Engineer: The target is the bacterial carbon monoxide dehydrogenase subunit CoxG: MEMNGSQHIQAAQAIVWKALLDPAVLKDCVPGCQELTGTTETGFEATVVQRVGPVKATFKGTVTLDQLNEPVGLVLQGEGKGGAAGFAKGNARVTLTPSEEGTVLVYQVEAHIGGKLAQLGSRLIDGFAKKMADDFFQRFKTAVENRPVEA

The starting minibinder is: DSEPDLDKMSLSELRRLLREAMMGGGESEGDEKMEKIAEEVLASFPDESDRESLKSKIELAVALRAMMPFIALLFQ

In silico complex, binder last:
């Protein structure tokens, strides 16, 4: 699947850049995230758990950062496994551009979901992806705009 | 083994679990597009003959919920 979009974030470009790379911020933007560790040099590892009734699923994955051009842009590459259910793999290009009242974040994402998960059908998968992207960026925008700037 | 197994749940309960798995909790309330997709998916499992498919869909939907936040991490 492919997704493109943009967000206008009312914060200075440097603040947005720092937040993009801050695992504490990212963990708060990912529902169900139990652990998110790592650095920009090693990449990040995440464990996400979701539970509905008696059903529990765990997804573990990694994200590596590439082409870092602080504070303008970067490339993210990620992959992960959900056990017997399947896997996800993808990449994103993120670009930050200063604006009169903040920063414009533009993203281009390409992702592939495989294994038994593909049996859910493209409409459901794309719907979840859109919902999660909207939710993530709304949480990210809110976290960055309301974050106290303290040195 | 403290909670009901999917095998022990009624068809009605299984359909409710699948809806919950597809709709998610809280943060994107009022997502009419997802709600319509969920109703269409549920309409394909009306009978007891669909029980095994319904159980499989529930497990996969919950797994997708766990995976999708990781995909969103790529959207930064």
């Amino acid at each position: 699947m492919e997704m493109n979009g943009s967000q206008h974030i009312q914060a200075a470009q440097a603040i947005v850049w720092k937040a993009l790379l801050d695992p504490a911020v990212l963990k708060d933007c990912v529902p169900g995230c139990q652990e998110l560790t790592g650095t920009t040099e090693t990449g990040f590892e995440a464990t996400v758990v979701q539970r509905v009734g008696p059903v529990k699923a765990t997804f573990k994955g990694t994200v590596t950062l590439d082409q870092l051009n602080e504070p303008v842009g970067l490339v993210l590459q990620g992959e992960g496994k959900g056990g017997a259910a399947g896997f996800a793999k993808g990449n994103a290009r993120v670009t930050l551009t200063p604006s009169e009242e903040g920063t414009v974040l533009v993203y281009q994402v390409e992702a592939h979901i495989g294994g038994k998960l593909a049996q859910l059908g493209s409409r459901l998968i794309d719907g979840f992806a859109k919902k999660m992207a909207d939710d993530f960026f709304q949480r990210f925008k809110t976290a960055v705009e309301n974050r106290p700037v303290e040195a | 083994d403290s909670e009901p197994d999917l095998d022990k749940m009624s068809l009605s309960e299984l359909r409710r679990l699948l809806r919950e798995a597809m709709m998610g909790g809280g943060e994107s309330e009022g997502d009419e597009k997802m709600e319509k997709i969920a109703e269409e998916v549920l309409a394909s499992f009306p009978d007891e003959s669909d029980r095994e498919s319904l159980k499989s869909k529930i497990e996969l939907a919950v797994a997708l919920r766990a995976m999708m936040p990781f995909i969103a991490l790529l959207f930064q």

How does it sit?

Analyst: All structures and binding outcomes here are computed, not measured. The binder's fourth helix lies in a largely hydrophobic cavity between the target's strands and helices. Its second and third helices touch the rim, where binder E40 forms a salt bridge with target R123.

Engineer: What about the binder changes P4->F/M68->F? P4 grazes target P54, and M68 lies against target I113, F128, A129 and M132.

Analyst: Predicted affinity is essentially unchanged, so the starting design remains the incumbent. F4 has no lasting contact, while F68 adds target M1 and I125 without evident benefit.

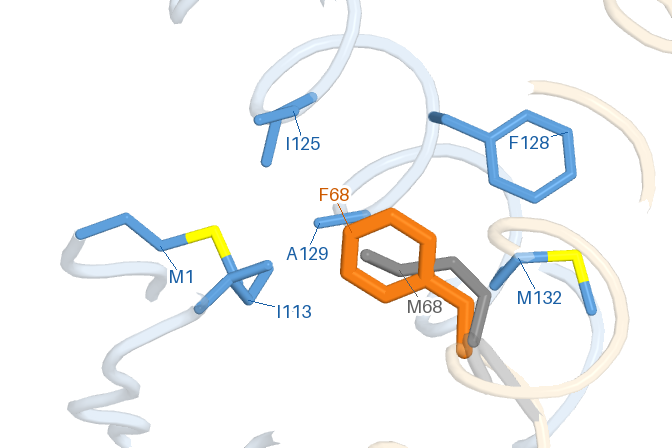
M68->F beside target M1, I113, I125 and F128, with the old side chain gray, the new one orange and target residues blue. Each close-up shows one of several predicted models, with close polar atoms joined by dashes; the discussion ignores those that don't recur across predictions.

Engineer: And I58->E/L64->I? I58 brushes target V55, while L64 rests on target L120, I125 and F128.

Analyst: Predicted affinity falls sharply. The mutant cannot be placed reliably, so its contacts are unknown. Either the new charge or isoleucine's branching near the backbone might be responsible.

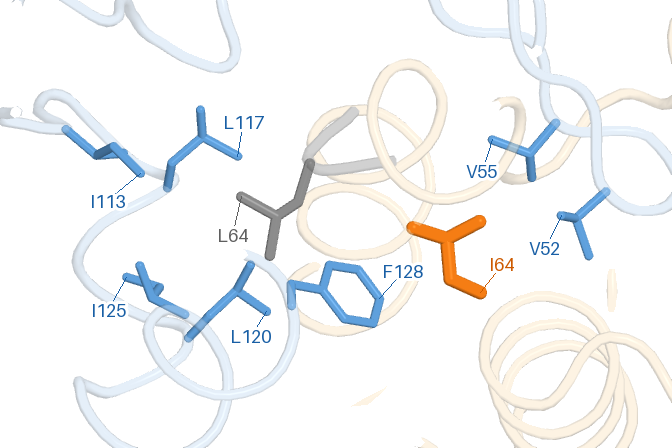
L64->I overlaid on the earlier design's pose, near target L120, I125 and F128.

Engineer: Take V41->E/M67->A. V41 has no persistent contact; M67 reaches target F59, F87, A88, I113 and L117.

Analyst: Predicted affinity rises, and this becomes the incumbent. E41 stays clear of the target, and A67 keeps only target F59, which binder A66 now also touches. Less bulk may let the helix settle differently, though E41 could contribute too.

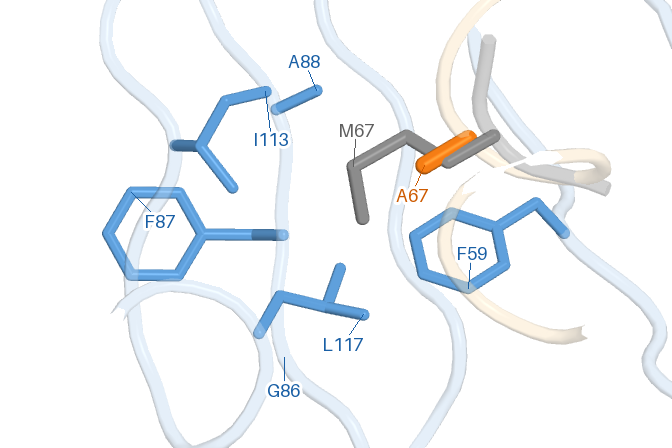
M67->A with target F59, F87, A88, I113 and L117.

Engineer: How about V62->S/L73->V? V62 touches target Q50, V52 and V55, and L73 meets target V30 and V63.

Analyst: The predicted effect is negative. S62 only skims its neighbors, and V73 trades its partners for target F136. Both smaller residues probably give up useful hydrophobic contact.

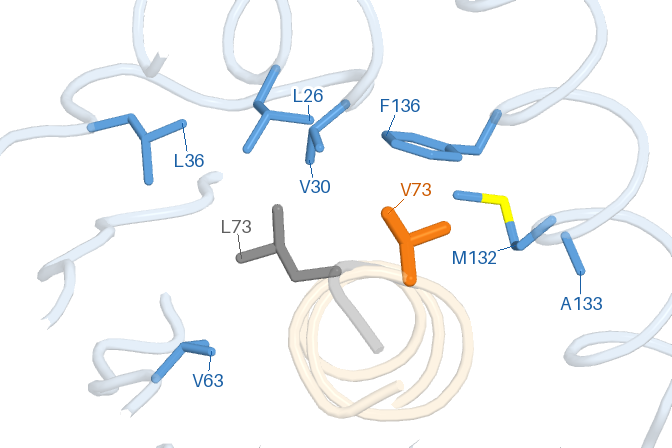
L73->V with target V30, V63 and F136.

Engineer: What does K57->N/L64->Y do? Both old residues touch target L120, and L64 also meets target I125 and F128.

Analyst: Predicted affinity is lower. N57 nearly loses target L120, while Y64 adds target I113 and L117. The rigid, polar-tipped ring may suit this greasy patch poorly, or the lysine may be missed.

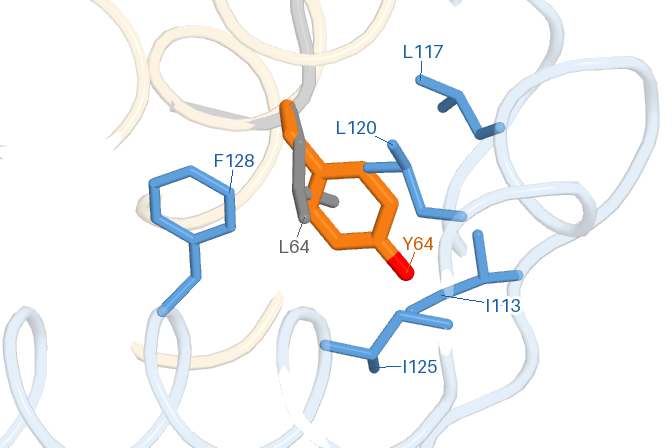
L64->Y among target I113, L117, L120, I125 and F128.

Engineer: Consider R65->A/A72->K. R65 lies along target Q50 and F128, and A72 against target M132 and F136.

Analyst: Predicted affinity falls. Both positions keep those partners, and K72 adds a hydrogen bond to the target's M132 backbone. That may not repay putting a charge among hydrophobic residues or shortening the arginine.

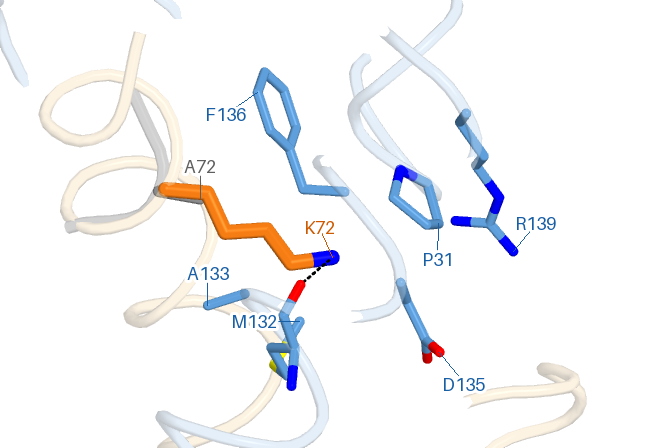
A72->K beside target M132 and F136.

Engineer: And E59->Y/A66->K? E59 grazes target V55; A66 sits against target Q50, A57 and F59.

Analyst: The predicted effect is strongly negative. Y59 reaches target A85, but K66 retains only target A57, and several rim contacts shift. Lysine is plausibly too long for a position facing the strands so closely.

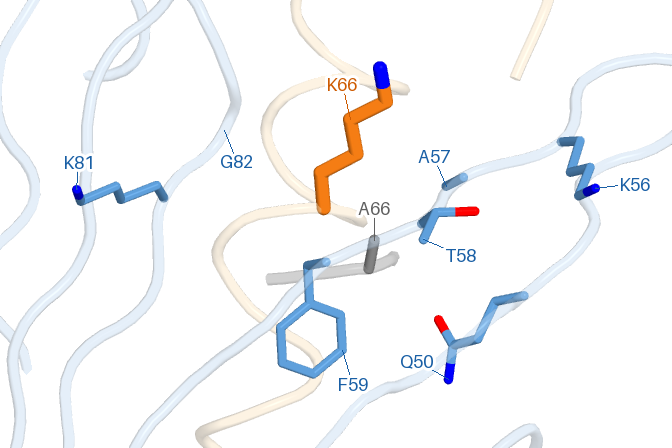
A66->K with target Q50, A57 and F59.

Engineer: What about L64->Y/A66->V? L64 covers target L120, I125 and F128, and A66 faces target Q50, A57 and F59.

Analyst: Predicted affinity is far lower. Y64 again adds target I113 and L117, and V66 adds target V49, but binder K57, V62 and M68 each lose contact. The drop exceeds that of the earlier Y64 mutant, hinting that even valine crowds position 66.

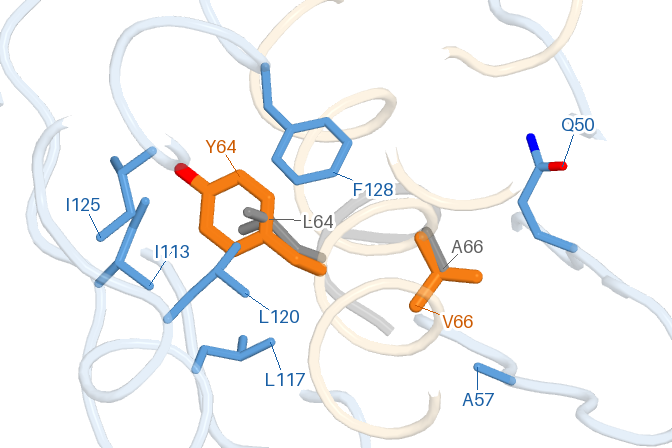
L64->Y/A66->V with target Q50, A57, I113, L117 and F128.

Engineer: Take D1->S/P69->A. D1 makes no stable contact, while P69, within the fourth helix, touches target V30, V48 and M132.

Analyst: Predicted affinity rises substantially, making this the incumbent. S1 remains unengaged and A69 keeps only target M132, while binder L60 gains target A85 and binder V62 gains target A57. Alanine restores the backbone hydrogen-bond donor that proline lacks, so a more regular helix is a plausible cause, though neither change is isolated.

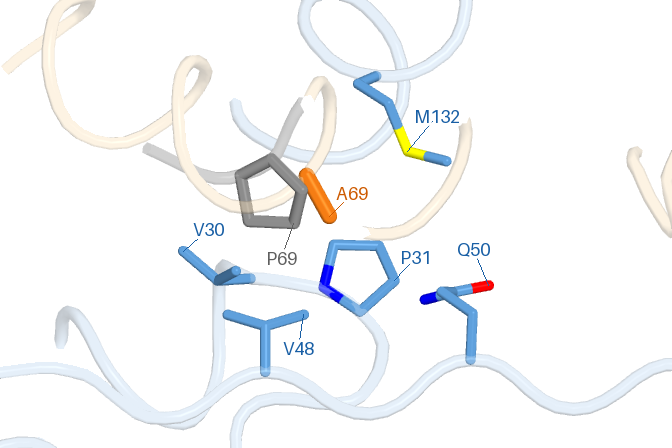
P69->A with target V30, V48 and M132.

Engineer: How about R65->H/L74->Y? R65 now hydrogen-bonds to target Q50 and touches target F128; L74 contacts target L76, G90, N91 and V109.

Analyst: The predicted effect is negative. Y74 forms hydrogen bonds to the target backbone at G78 and G90, but H65 loses the bond to target Q50. That loss, or tyrosine's bulk, may outweigh the new bonds.

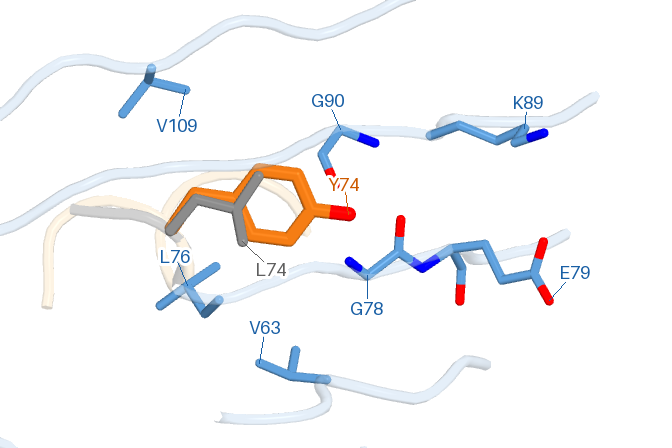
L74->Y with target L76, G78, G90 and V109.

Engineer: And A63->Y/M68->F? A63 skims target A57, A85 and L117, while M68 meets target I113, F128 and A129.

Analyst: Predicted affinity is lower. Y63 presses on target A57, G82 and A85, and F68 adds target M1, I125 and M132. F68 appeared earlier in a neutral mutant, so crowding by tyrosine is the likelier cause, although the background differs.

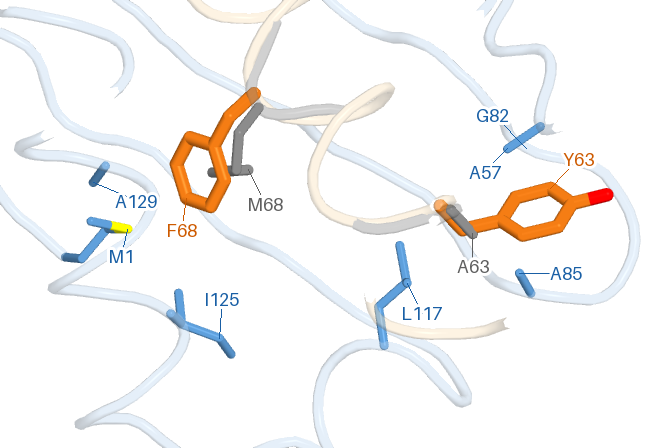
A63->Y/M68->F with target M1, A57, G82, A85 and I125.

Engineer: Consider L64->M/L74->N. L64 now spans target L117, L120, L124, I125 and F128; L74 touches target L76, G90, N91 and V109.

Analyst: Predicted affinity holds about steady, and the incumbent stays. Flexible, nonpolar M64 keeps all those partners except target L124. N74 makes only glancing contacts, suggesting that tight packing there is dispensable.

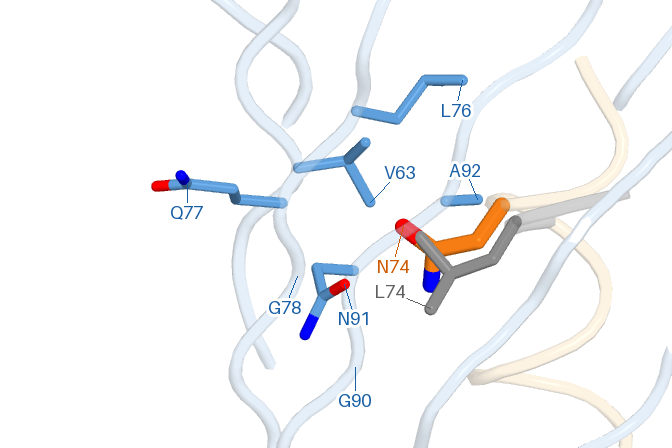
L74->N with target V63, L76, G78 and G90.

Engineer: What about A21->L/A61->L? A21 touches target V52, and A61 hardly reaches target L120 and F128.

Analyst: The predicted effect is neutral. L21 keeps target V52, and L61 settles against target L120, L124 and F128. Lost rim contacts from binder L17, E20 and M34 may offset that gain.

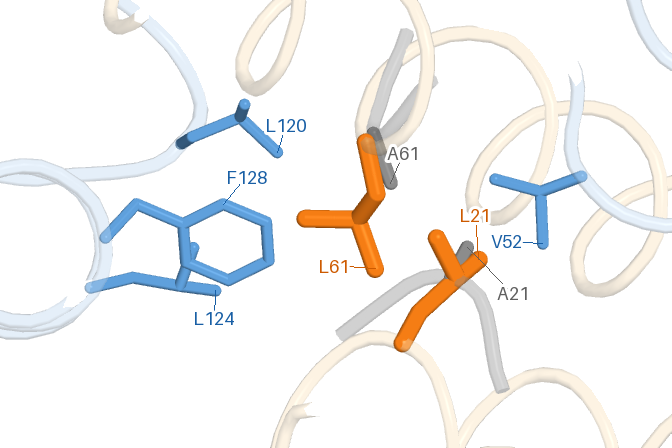
A21->L/A61->L with target V52, L120, L124 and F128.

Engineer: And A66->V/A67->I? A66 faces target Q50 and A57, and A67 touches target F59.

Analyst: Predicted affinity falls steeply. V66 adds target V48, V49, T58 and F59, and I67 adds target I113 and L117, yet binder L60, V62 and A69 lose contacts. The branched side chains probably wedge the helix out of position.

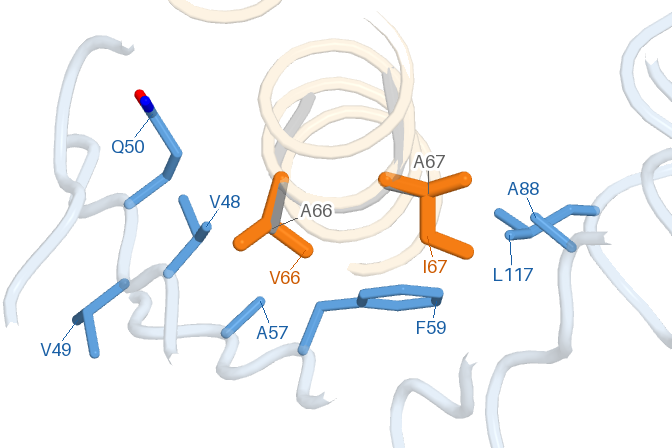
A66->V/A67->I with target V48, Q50, A57, F59 and L117.

Engineer: Take G24->M/L73->F. G24, in a loop, brushes target K131; L73 contacts target V30, L36 and V63.

Analyst: Predicted affinity is much the same. M24 lies on target F128, K131 and M132, and F73 adds target L26, C33 and A46. The pocket seems to accept a ring without rewarding it.

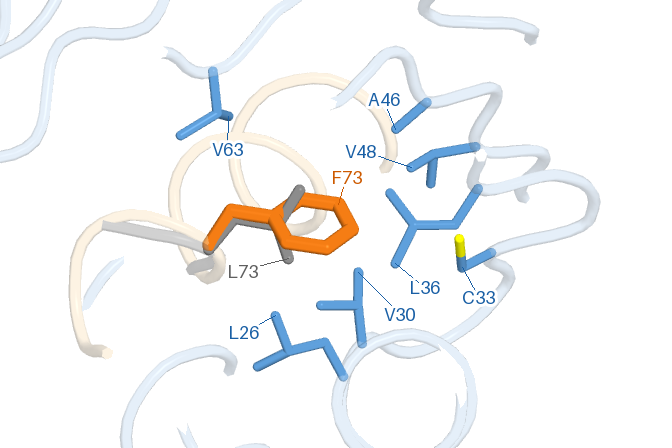
L73->F among target L26, V30, C33, L36, A46 and V63.

Engineer: How about R65->L/M68->L? R65 bonds to target Q50 and lies on target F128, while M68 meets target I113, F128 and A129.

Analyst: Predicted affinity falls. L65 adds target M132 and L68 adds target M1 and I125, but hydrogen bonds to target Q50 and K131 disappear, the latter from binder M23's backbone. Hydrophobic contact may be a poor substitute.

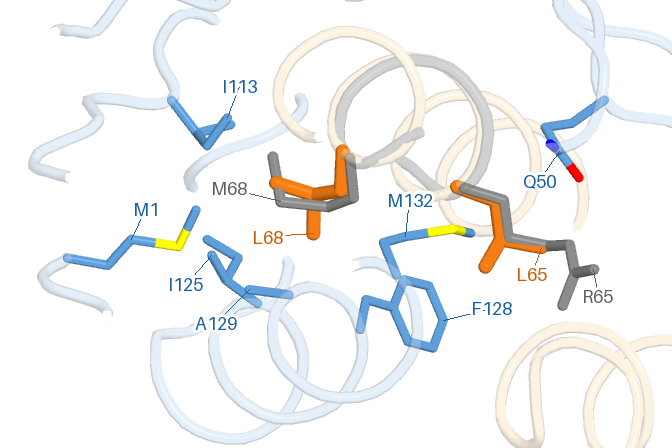
R65->L/M68->L with target M1, Q50, I125, F128 and M132.

Engineer: And R65->V/Q76->I? R65 engages target Q50 and F128, and the binder's terminal Q76 touches target L26 and L76.

Analyst: The predicted effect is strongly negative. I76 adds target L20 and F136, but the same hydrogen bonds vanish. Every mutant replacing R65 fares worse, suggesting that arginine's long chain and polar tip matter, although each carries another change.

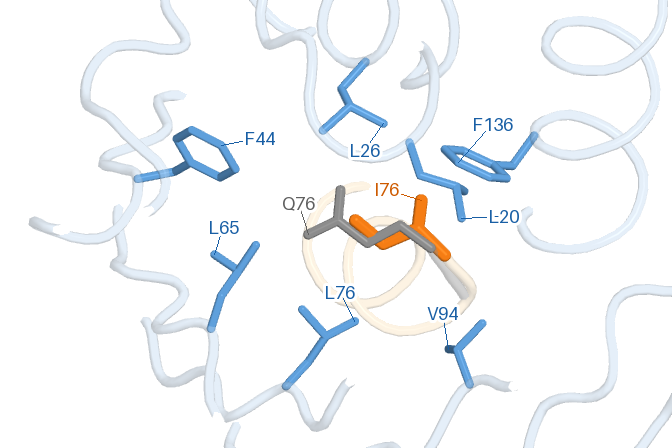
Q76->I with target L20, L26, L76 and F136.

Engineer: Which design is best overall?

Analyst: The one carrying D1->S/V41->E/M67->A/P69->A, with far higher predicted affinity than the start and a confidently modelled interface: SSEPDLDKMSLSELRRLLREAMMGGGESEGDEKMEKIAEEELASFPDESDRESLKSKIELAVALRAAMAFIALLFQ

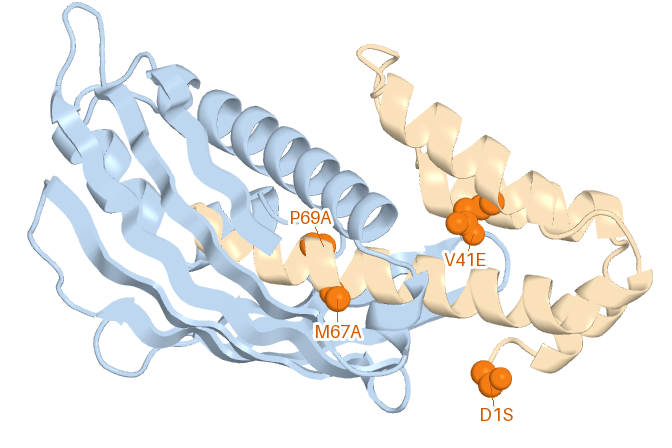
The final complex, with the target pale blue, the binder pale orange and changed side chains as orange spheres.

Engineer: What does this target want from a binder?

Analyst: The predictions favor a proline-free helix in the cavity, with binder alanines at 66, 67 and 69 and probably small residues at 63 and 72. They favor valine at 62, leucine or methionine at 64, leucine or phenylalanine at 73, and arginine at 65 beside target Q50. Binder F70 and F75 make broad hydrophobic contacts, though neither is varied, while position 74 seems to tolerate asparagine.

They disfavor bulk at 66, tyrosine at 64, lysine at 72 and replacing R65. Since changes come in pairs, these preferences are inferences. Extra contacts alone are a poor guide, as both predicted gains accompany a smaller side chain in the cavity.